# A minibinder on the strands and loops of methyltransferase type 11

The binder covered an exposed strand edge of methyltransferase type 11, a neighbouring hydrophobic patch and the charged residues around them. All structures and outcomes described here were computed, and none was measured experimentally.

Target sequence: MRDYYHGKEVVEITERDDGYIGVGVYGVKSYFSEYKDWFPIEKAAIKFARGKVLDIGCGAGRHCLYLQKKGLDVLGIDNSPLAIEVCELRGVKQATVLPFEQVNKLKPQKFDTILMLGHNFGLFGSFKKAQRLLKVLHGITTPKAVIIATVRDPHKTDEPKNKEYHRLNQQRGRMPGQVRLRVRYKTMKSSWFDYLFVSKSELKQILEGTGWRVKKFIDEENKPSYAMILEKI

Starting binder: SKRTLVIDKKAFKKSESVFLDFLDSLKDLLEEFGIKKFAKAVEKIKKLGKKDLKKARKALKELLKELQEEYEDDDDDDDDSITVKLI

Here is the predicted structure of the unmutated complex.
């Protein structure tokens, strides 16, 4: 993490629980990117942010910094103490170590915007966990609050190995896009974690009974990623 | 179980320190997969890279092509098969 702060490129290994392992070099530009270099769907989606903002999975704070410059009251949370340390060094005014699963601890605060850009919808992890946490988010948001998130549609792939993995997930009682991952960096290995990818129709199934509905989708033709603006019913 | 190793070739164009780190990660993965011949070759390329980065990049490019060809995807239903892909 400190190497990321100093602008170094790093080698990462990503494992999936079906034996798919990737090794590559990931540039720090996406973590520290300025607004002009963001993906178009992120630029469009963040325009819906207003009032008091909670940035879930804030990482190095790129969205927090942007919104602060716009004069918004922003709290960033992340489960990585090193990510929060970088946020503080970069000038994020309010960042704290807090796992998304413990977001109820932010009561009695009420947010006008929940931000989950950078594919951070994936932090919901699974169908059941997503429904539970969406209900928790409903309790810490104002009546006209929105959730702004991005995610990848897992079905927009021609890769046979990914299609096979989706079928394996379904056989195991998971959504097709519930990806179980582990990251390795040098000698360190993360715990296995679930990251959730969903189509628009699968998203609507998750939202049933949660008190949230789709206000708007933002996408680009022939791209697998899309943004969502969710509103309270 | 079927295993797929995916290798991102963008490392060829990176700084010496990033390139050498990539070689370390690649060597470790090849040893984990039981591909000892190529793991030893990567270690030799790392030693070469400390002295002549240009030659090491060229040697790695040739080694990865050979690795991909040897571990090409096949239709065998063997659960212990290994596939290597370059992207």
């Amino acid at each position: 993490m400190r190497d990321y702060y100093h602008g170094k490129e790093v080698v990462e290994i990503t494992e999936r629980d079906d034996g798919y392992i990737g090794v590559g070099v990931y540039g720090v530009k996406s973590y520290f990117s300025e607004y002009k270099d963001w993906f178009p769907i992120e630029k469009a989606a963040i325009k819906f942010a207003r009032g008091k903002v909670l940035d879930i999975g804030c990482g190095a704070g790129r969205h927090c910094l942007y919104l602060q410059k716009k004069g918004l009251d922003v709290l960033g949370i992340d489960n990585s103490p090193l990510a929060i340390e970088v946020c503080e060094l970069r000038g994020v005014k309010q960042a704290t170590v807090l796992p998304f699963e413990q977001v109820n601890k932010l009561k009695p605060q009420k947010f006008d915007t929940i931000l989950m850009l950078g594919h951070n919808f994936g932090l919901f992890g699974s169908f059941k966990k997503a429904q539970r946490l969406l209900k928790v988010l409903h309790g810490i948001t104002t009546p006209k609050a929105v959730i702004i998130a991005t995610v990848r549609d897992p079905h927009k792939t021609d890769e046979p190995k990914n299609k096979e993995y989706h079928r394996l997930n379904q056989q195991r009682g998971r959504m097709p896009g519930q990806v179980r991952l582990r990251v390795r960096y040098k000698t360190m290995k993360s715990s296995w974690f679930d990251y959730l990818f969903v189509s628009k129709s699968e998203l609507k199934q998750i939202l049933e009974g949660t008190g949230w509905r789709v206000k708007k989708f933002i996408d680009e033709e022939n791209k697998p990623s899309y943004a969502m603006i969710l509103e309270k019913i | 179980s079927k295993r797929t190793l995916v290798i991102d070739k963008k490392a060829f164009k990176k700084s010496e320190s990033v390139f050498l780190d990539f070689l370390d990660s690649l060597k470790d993965l090849l040893e984990e997969f039981g591909i000892k011949k190529f793991a030893k070759a990567v270690e030799k390329i790392k030693k070469l890279g400390k002295k002549d980065l240009k030659k090491a990049r060229k040697a790695l490019k040739e080694l990865l092509k050979e690795l991909q060809e040897e571990y090409e995807d096949d239709d065998d239903d063997d659960d212990d098969s290994i596939t290597v892909k370059l992207i």

The binder's first strand paired with the target through backbone hydrogen bonds, from Thr4, Val6 and Asp8 to target Gly19, Ile21 and Val23, while its second helix lay across the patch. Each round mutated the best design so far, called the reference. Residues belong to the binder unless assigned to the target.

## The hydrophobic patch and strand edge

Round 1 combined p.Phe22Ala and p.Glu32Tyr in the second helix, where Phe22 rested against target Val11 and Val23 and Glu32 formed a salt bridge with target Arg184. The variant was predicted to perform far worse than the reference. No reliable pose emerged; the loss of hydrophobic bulk, of charge or of both may have been responsible.

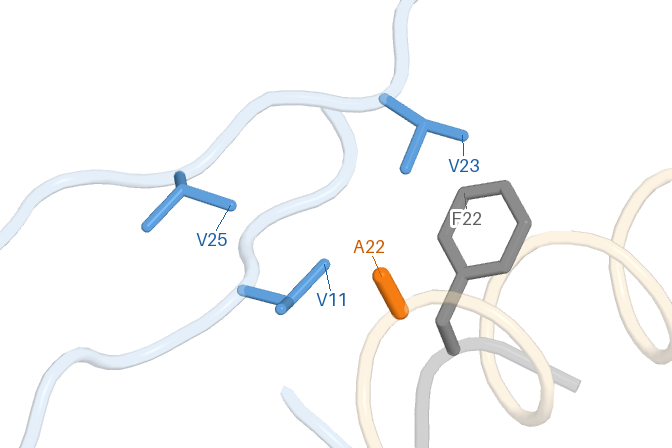
The p.Phe22Ala site with target Val11, Val23 and Val25, showing the old side chain in gray, the new in orange and target residues in blue. Only one of the repeated predictions is pictured each time, with dashes for its possible hydrogen bonds; a bond that most other predictions lack is treated as absent in the text.

Round 2 introduced p.Arg3Glu and p.Leu5Lys at first-strand positions that grazed target Gly19 and Ile21, respectively. The predicted effect on binding was strongly unfavorable. The binder could not be placed with confidence, and such light contacts did not explain why.

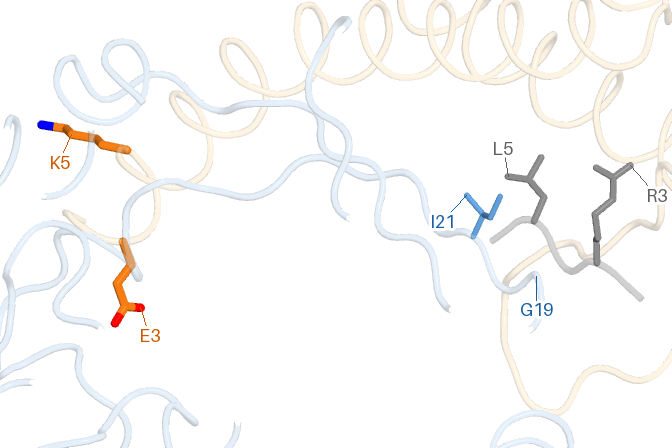
The p.Arg3Glu and p.Leu5Lys variant laid onto the earlier pose, with target Gly19 and Ile21.

Round 3 tested p.Asp21Ser, at a helix position that only brushed target Val11. Predicted affinity roughly matched that of the reference, which was retained. Serine was equally peripheral, suggesting that the aspartate had contributed little.

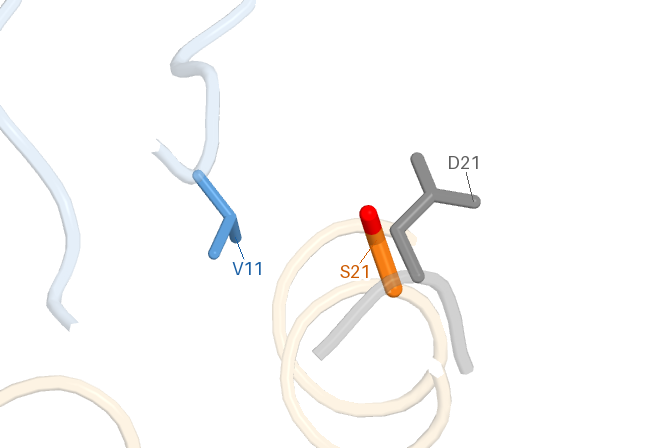
The p.Asp21Ser site with target Val11.

Round 4 paired p.Lys2Met, at the fringe of target Asp18, Gly19 and Lys161, with p.Asp21Ile, again near target Val11. The variant was expected to associate much less readily than the reference. Its pose was uncertain, and the faint original contacts implicated neither mutation in particular.

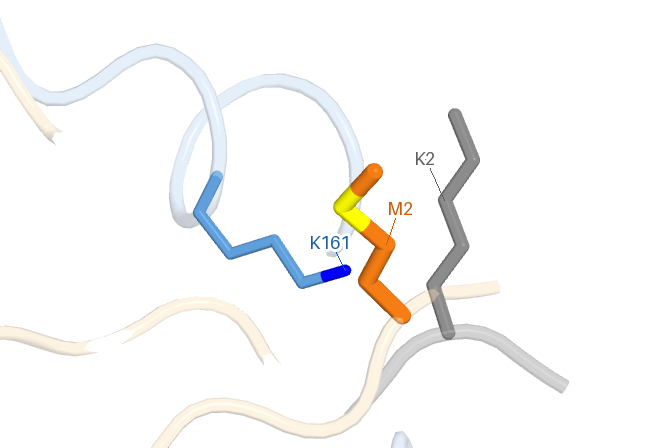
The p.Lys2Met site laid onto the earlier pose, with target Lys161.

## The charged rim and the binder's loops

In round 5, p.Glu32Tyr and p.Lys85Tyr replaced the salt-bridge partners of target Arg184 and Glu159, respectively. Together they were predicted to leave a poorer binder. No dependable pose was found, plausibly because tyrosine could not supply either complementary charge.

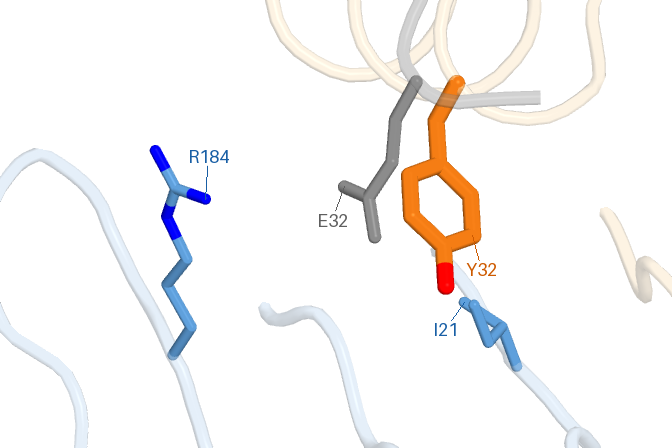
The p.Glu32Tyr site with target Ile21 and Arg184.

Round 6 combined p.Lys14Tyr with p.Glu32Gln. Lys14, in a loop, lay against target Val25 and paired with target Glu9, while Glu32 paired with target Arg184. Predicted performance was worse than that of the reference, and the binder's placement was unresolved. Neutralizing position 32 was a possible cause, although the bulky tyrosine could also have interfered.

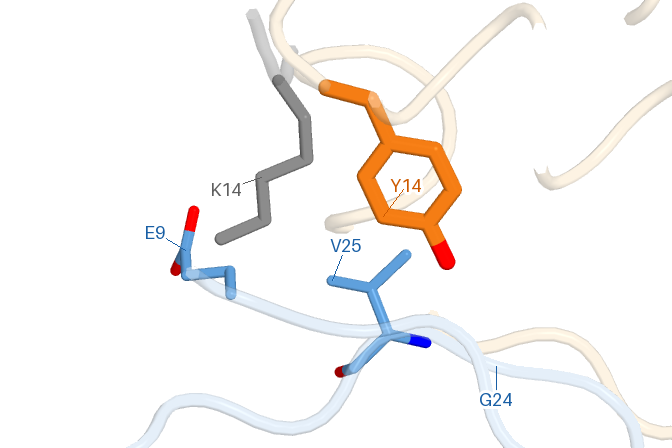
The p.Lys14Tyr site laid onto the earlier pose, with target Glu9, Gly24 and Val25.

Round 7 introduced p.Asp8Pro, where the loop backbone hydrogen-bonded to target Val23, and p.Asp21Gln, beside target Val11. The predicted effect was favorable, and this variant became the reference. Pro8 traded the hydrogen bond for packing against target Val23. Gln21 hydrogen-bonded to the backbone of target Glu9 and Val11 and touched target Lys186, which Asp24 and Ser25 now also engaged. A stiffer loop and a longer polar side chain may have reseated the helix, but their contributions were not separated.

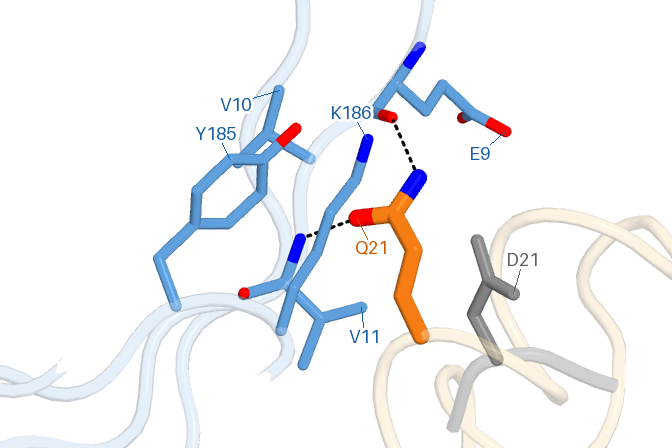
The p.Asp21Gln site with target Glu9, Val11 and Lys186.

Round 8 made the single mutation p.Lys14Gln, replacing the lysine that paired with target Glu9 and touched target Val25. Predicted affinity increased greatly, and the mutation was carried forward. Gln14 lay against target Glu9 and hydrogen-bonded to it, while Asp28 gained a salt bridge to target Arg184. A compact neutral amide apparently fitted here better than lysine, perhaps letting the rest of the interface settle.

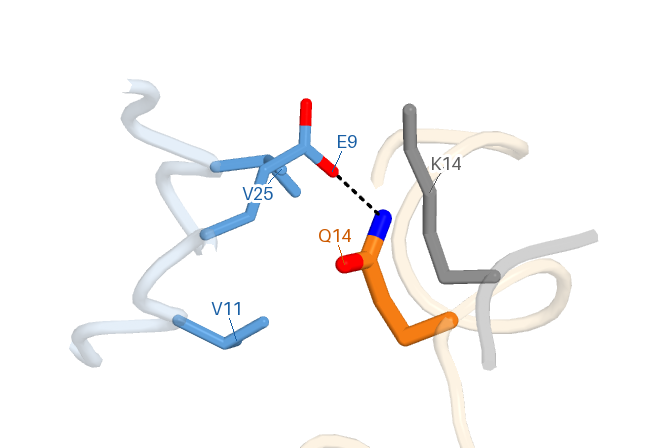
The p.Lys14Gln site with target Glu9, Val11 and Val25.

## The second helix and the target's basic segment

Round 9 combined p.Arg3Ala, marginal to target Gly19 and Ile21, with p.Ser25Asn. Ser25 sat against target Ile13 and hydrogen-bonded to the backbone of target Lys186 through both its own backbone and its side chain. The variant was expected to associate far less readily, and no credible pose was obtained. Asparagine may have been too large for this close approach, though the loss of Arg3 could also have mattered.

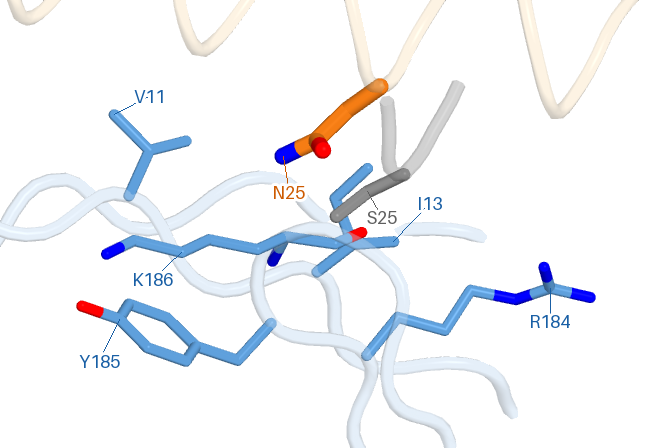
The p.Ser25Asn site with target Ile13, Arg184 and Lys186.

Round 10 changed the same hydrogen-bonding serine alone, with p.Ser25Leu. This was predicted to leave a much poorer binder. Leucine touched target Val11, Ile13, Arg184, Tyr185 and Lys186, but the hydrogen bonds to the last were lost, as was that between Gln14 and target Glu9. Broader nonpolar contact seemingly could not replace a close polar fit.

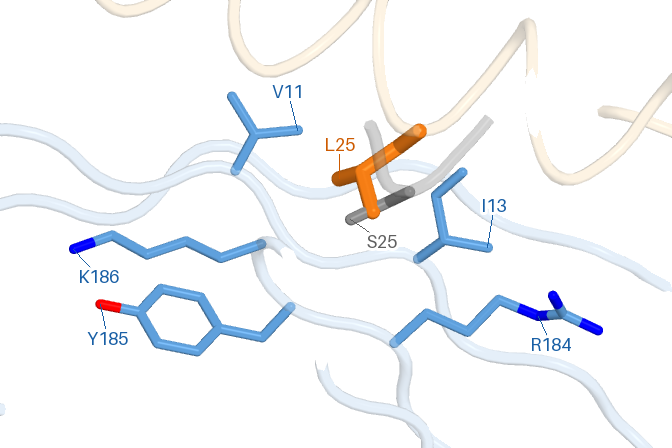
The p.Ser25Leu site with target Val11, Ile13, Arg184, Tyr185 and Lys186.

Round 11 made p.Glu32Asp and p.Lys85Arg. By then Glu32 paired with target Arg182, Arg184 and Lys189, whereas Lys85, on the second strand, had no persistent partner. The variant performed better in the prediction and became the reference. Asp32 kept those salt bridges, Arg85 reached target Glu159, and Asp28 added one to target Lys189. Arginine's reach and the shorter acid may each have improved charge pairing.

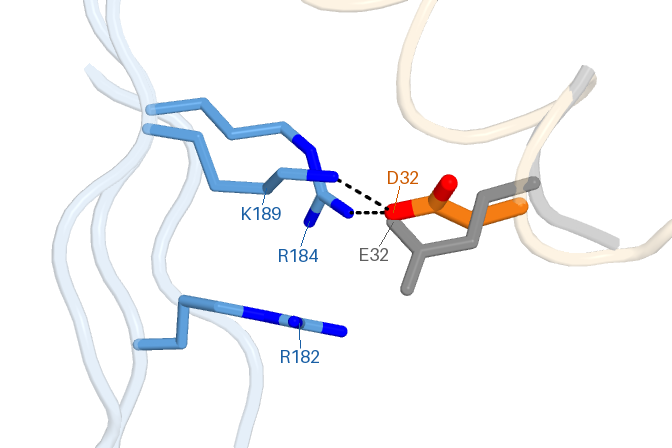
The p.Glu32Asp site with target Arg182, Arg184 and Lys189.

Round 12 combined p.Lys2Glu, just within reach of target Asp18 and Gly19, with p.Asp28Glu, at the partner of target Arg184 and Lys189. The computed effect was strongly unfavorable. Glu2 remained marginal, Glu28 merely skimmed target Arg184 and Thr187, and Asp32 lost target Arg182. The longer acid probably disturbed the charge network, although repulsion between Glu2 and target Asp18 could not be excluded.

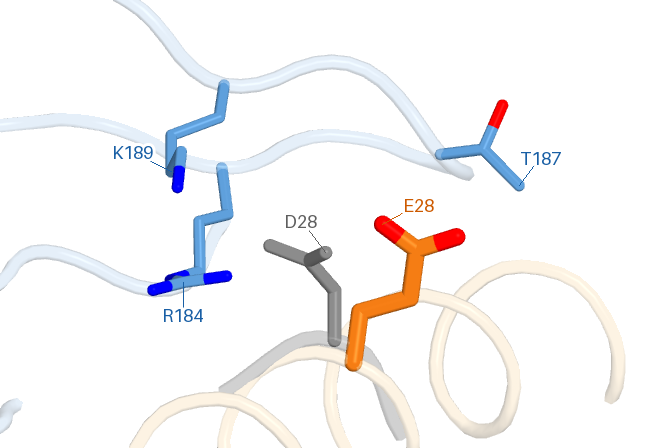
The p.Asp28Glu site with target Arg184, Thr187 and Lys189.

Round 13 joined p.Ser25Leu, at the serine bonded to target Lys186, with the reversion p.Arg85Lys, at the partner of target Glu159. Predicted affinity fell sharply. Leu25 again spread across the surface without the hydrogen bonds, and Lys85 made no lasting contact. In light of round 10, leucine alone could have accounted for much of the decline.

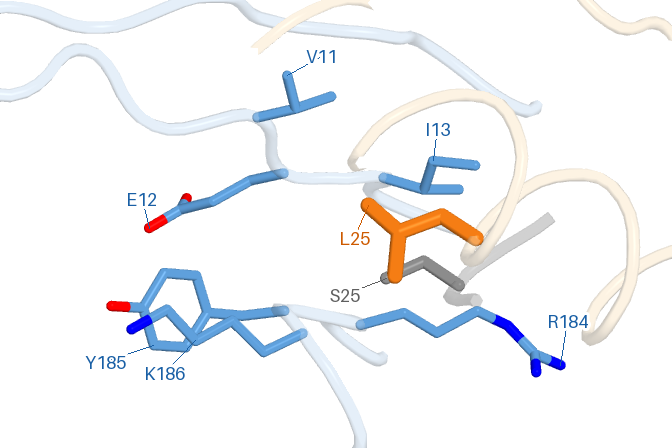
The p.Ser25Leu site with target Val11, Glu12, Ile13, Arg184 and Lys186.

Round 14 tested p.Ser25Trp, where serine nestled against target Ile13 and Arg184 and bonded to target Lys186. Much weaker association was predicted. No convincing pose remained, consistent with a site too confined for an indole ring.

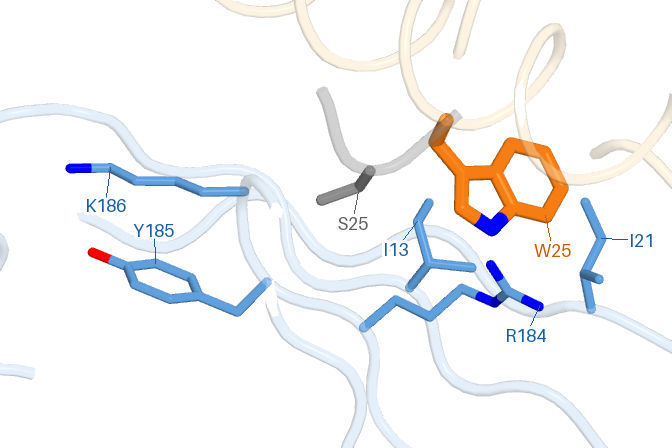
The p.Ser25Trp site with target Ile13, Ile21, Arg184, Tyr185 and Lys186.

Round 15 paired p.Arg3Gln, which replaced a contact with target Gly19, with p.Asp24Trp, at a residue lying against target Lys186 and Thr187. The pair was predicted to leave a far poorer binder, and the pose was indeterminate. Tryptophan may have crowded the target loop, but every variant lacking Arg3 had fared badly, so the cause remained open.

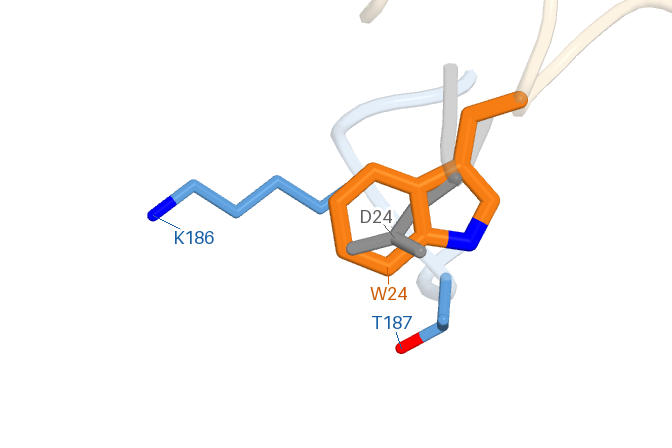
The p.Asp24Trp site with target Lys186 and Thr187.

## The first helix

Round 16 introduced p.Lys10Glu at a lysine that formed a salt bridge with target Glu9 and touched target Val25. Predicted performance was far below that of the reference. Glu10 still touched the valine, but the salt bridge disappeared, along with the hydrogen bond from Gln14 to target Glu9. Repulsion between the acids was the likely cause.

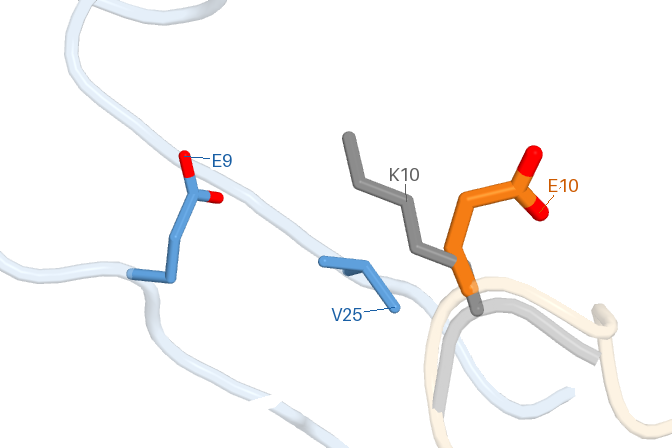
The p.Lys10Glu site with target Glu9 and Val25.

## Preferences of the target surface

The best design was that of round 11, carrying p.Asp8Pro, p.Lys14Gln, p.Asp21Gln, p.Glu32Asp and p.Lys85Arg. It had a confidently modelled interface and was predicted to bind far better than the starting design.

Final binder: SKRTLVIPKKAFKQSESVFLQFLDSLKDLLEDFGIKKFAKAVEKIKKLGKKDLKKARKALKELLKELQEEYEDDDDDDDDSITVRLI

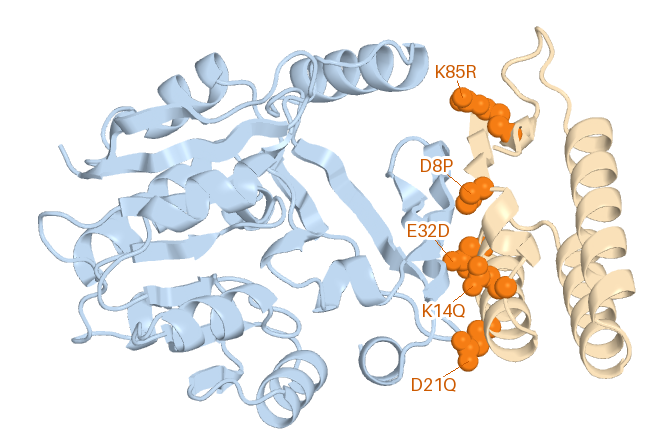
The final complex, with the target in pale blue, the binder in pale orange and the side chains that differ from the start as orange spheres.

The predictions favored a binder that paired Thr4 and Val6 with the target's strand edge and covered target Val11, Ile13, Ile21 and Val23 with nonpolar side chains, notably Phe22, Leu29 and Phe33, although this core was little tested. Target Glu9 was best served by a positive charge at position 10 and a neutral amide at 14, and the backbone of target Lys186 by a small hydrogen-bonding serine at 25. With less certainty, because they changed only in pairs, the predictions favored short acids at 28 and 32 facing the target's Arg182, Arg184 and Lys189 cluster, arginine at 85 facing target Glu159, proline at 8 and glutamine at 21.

The changes most clearly disfavored were a larger side chain at 25 and an acid at 10. Paired mutations also argued for caution in neutralizing position 32, lengthening 28, adding bulk at 24 or altering the first strand, even where its side chains hardly met the target.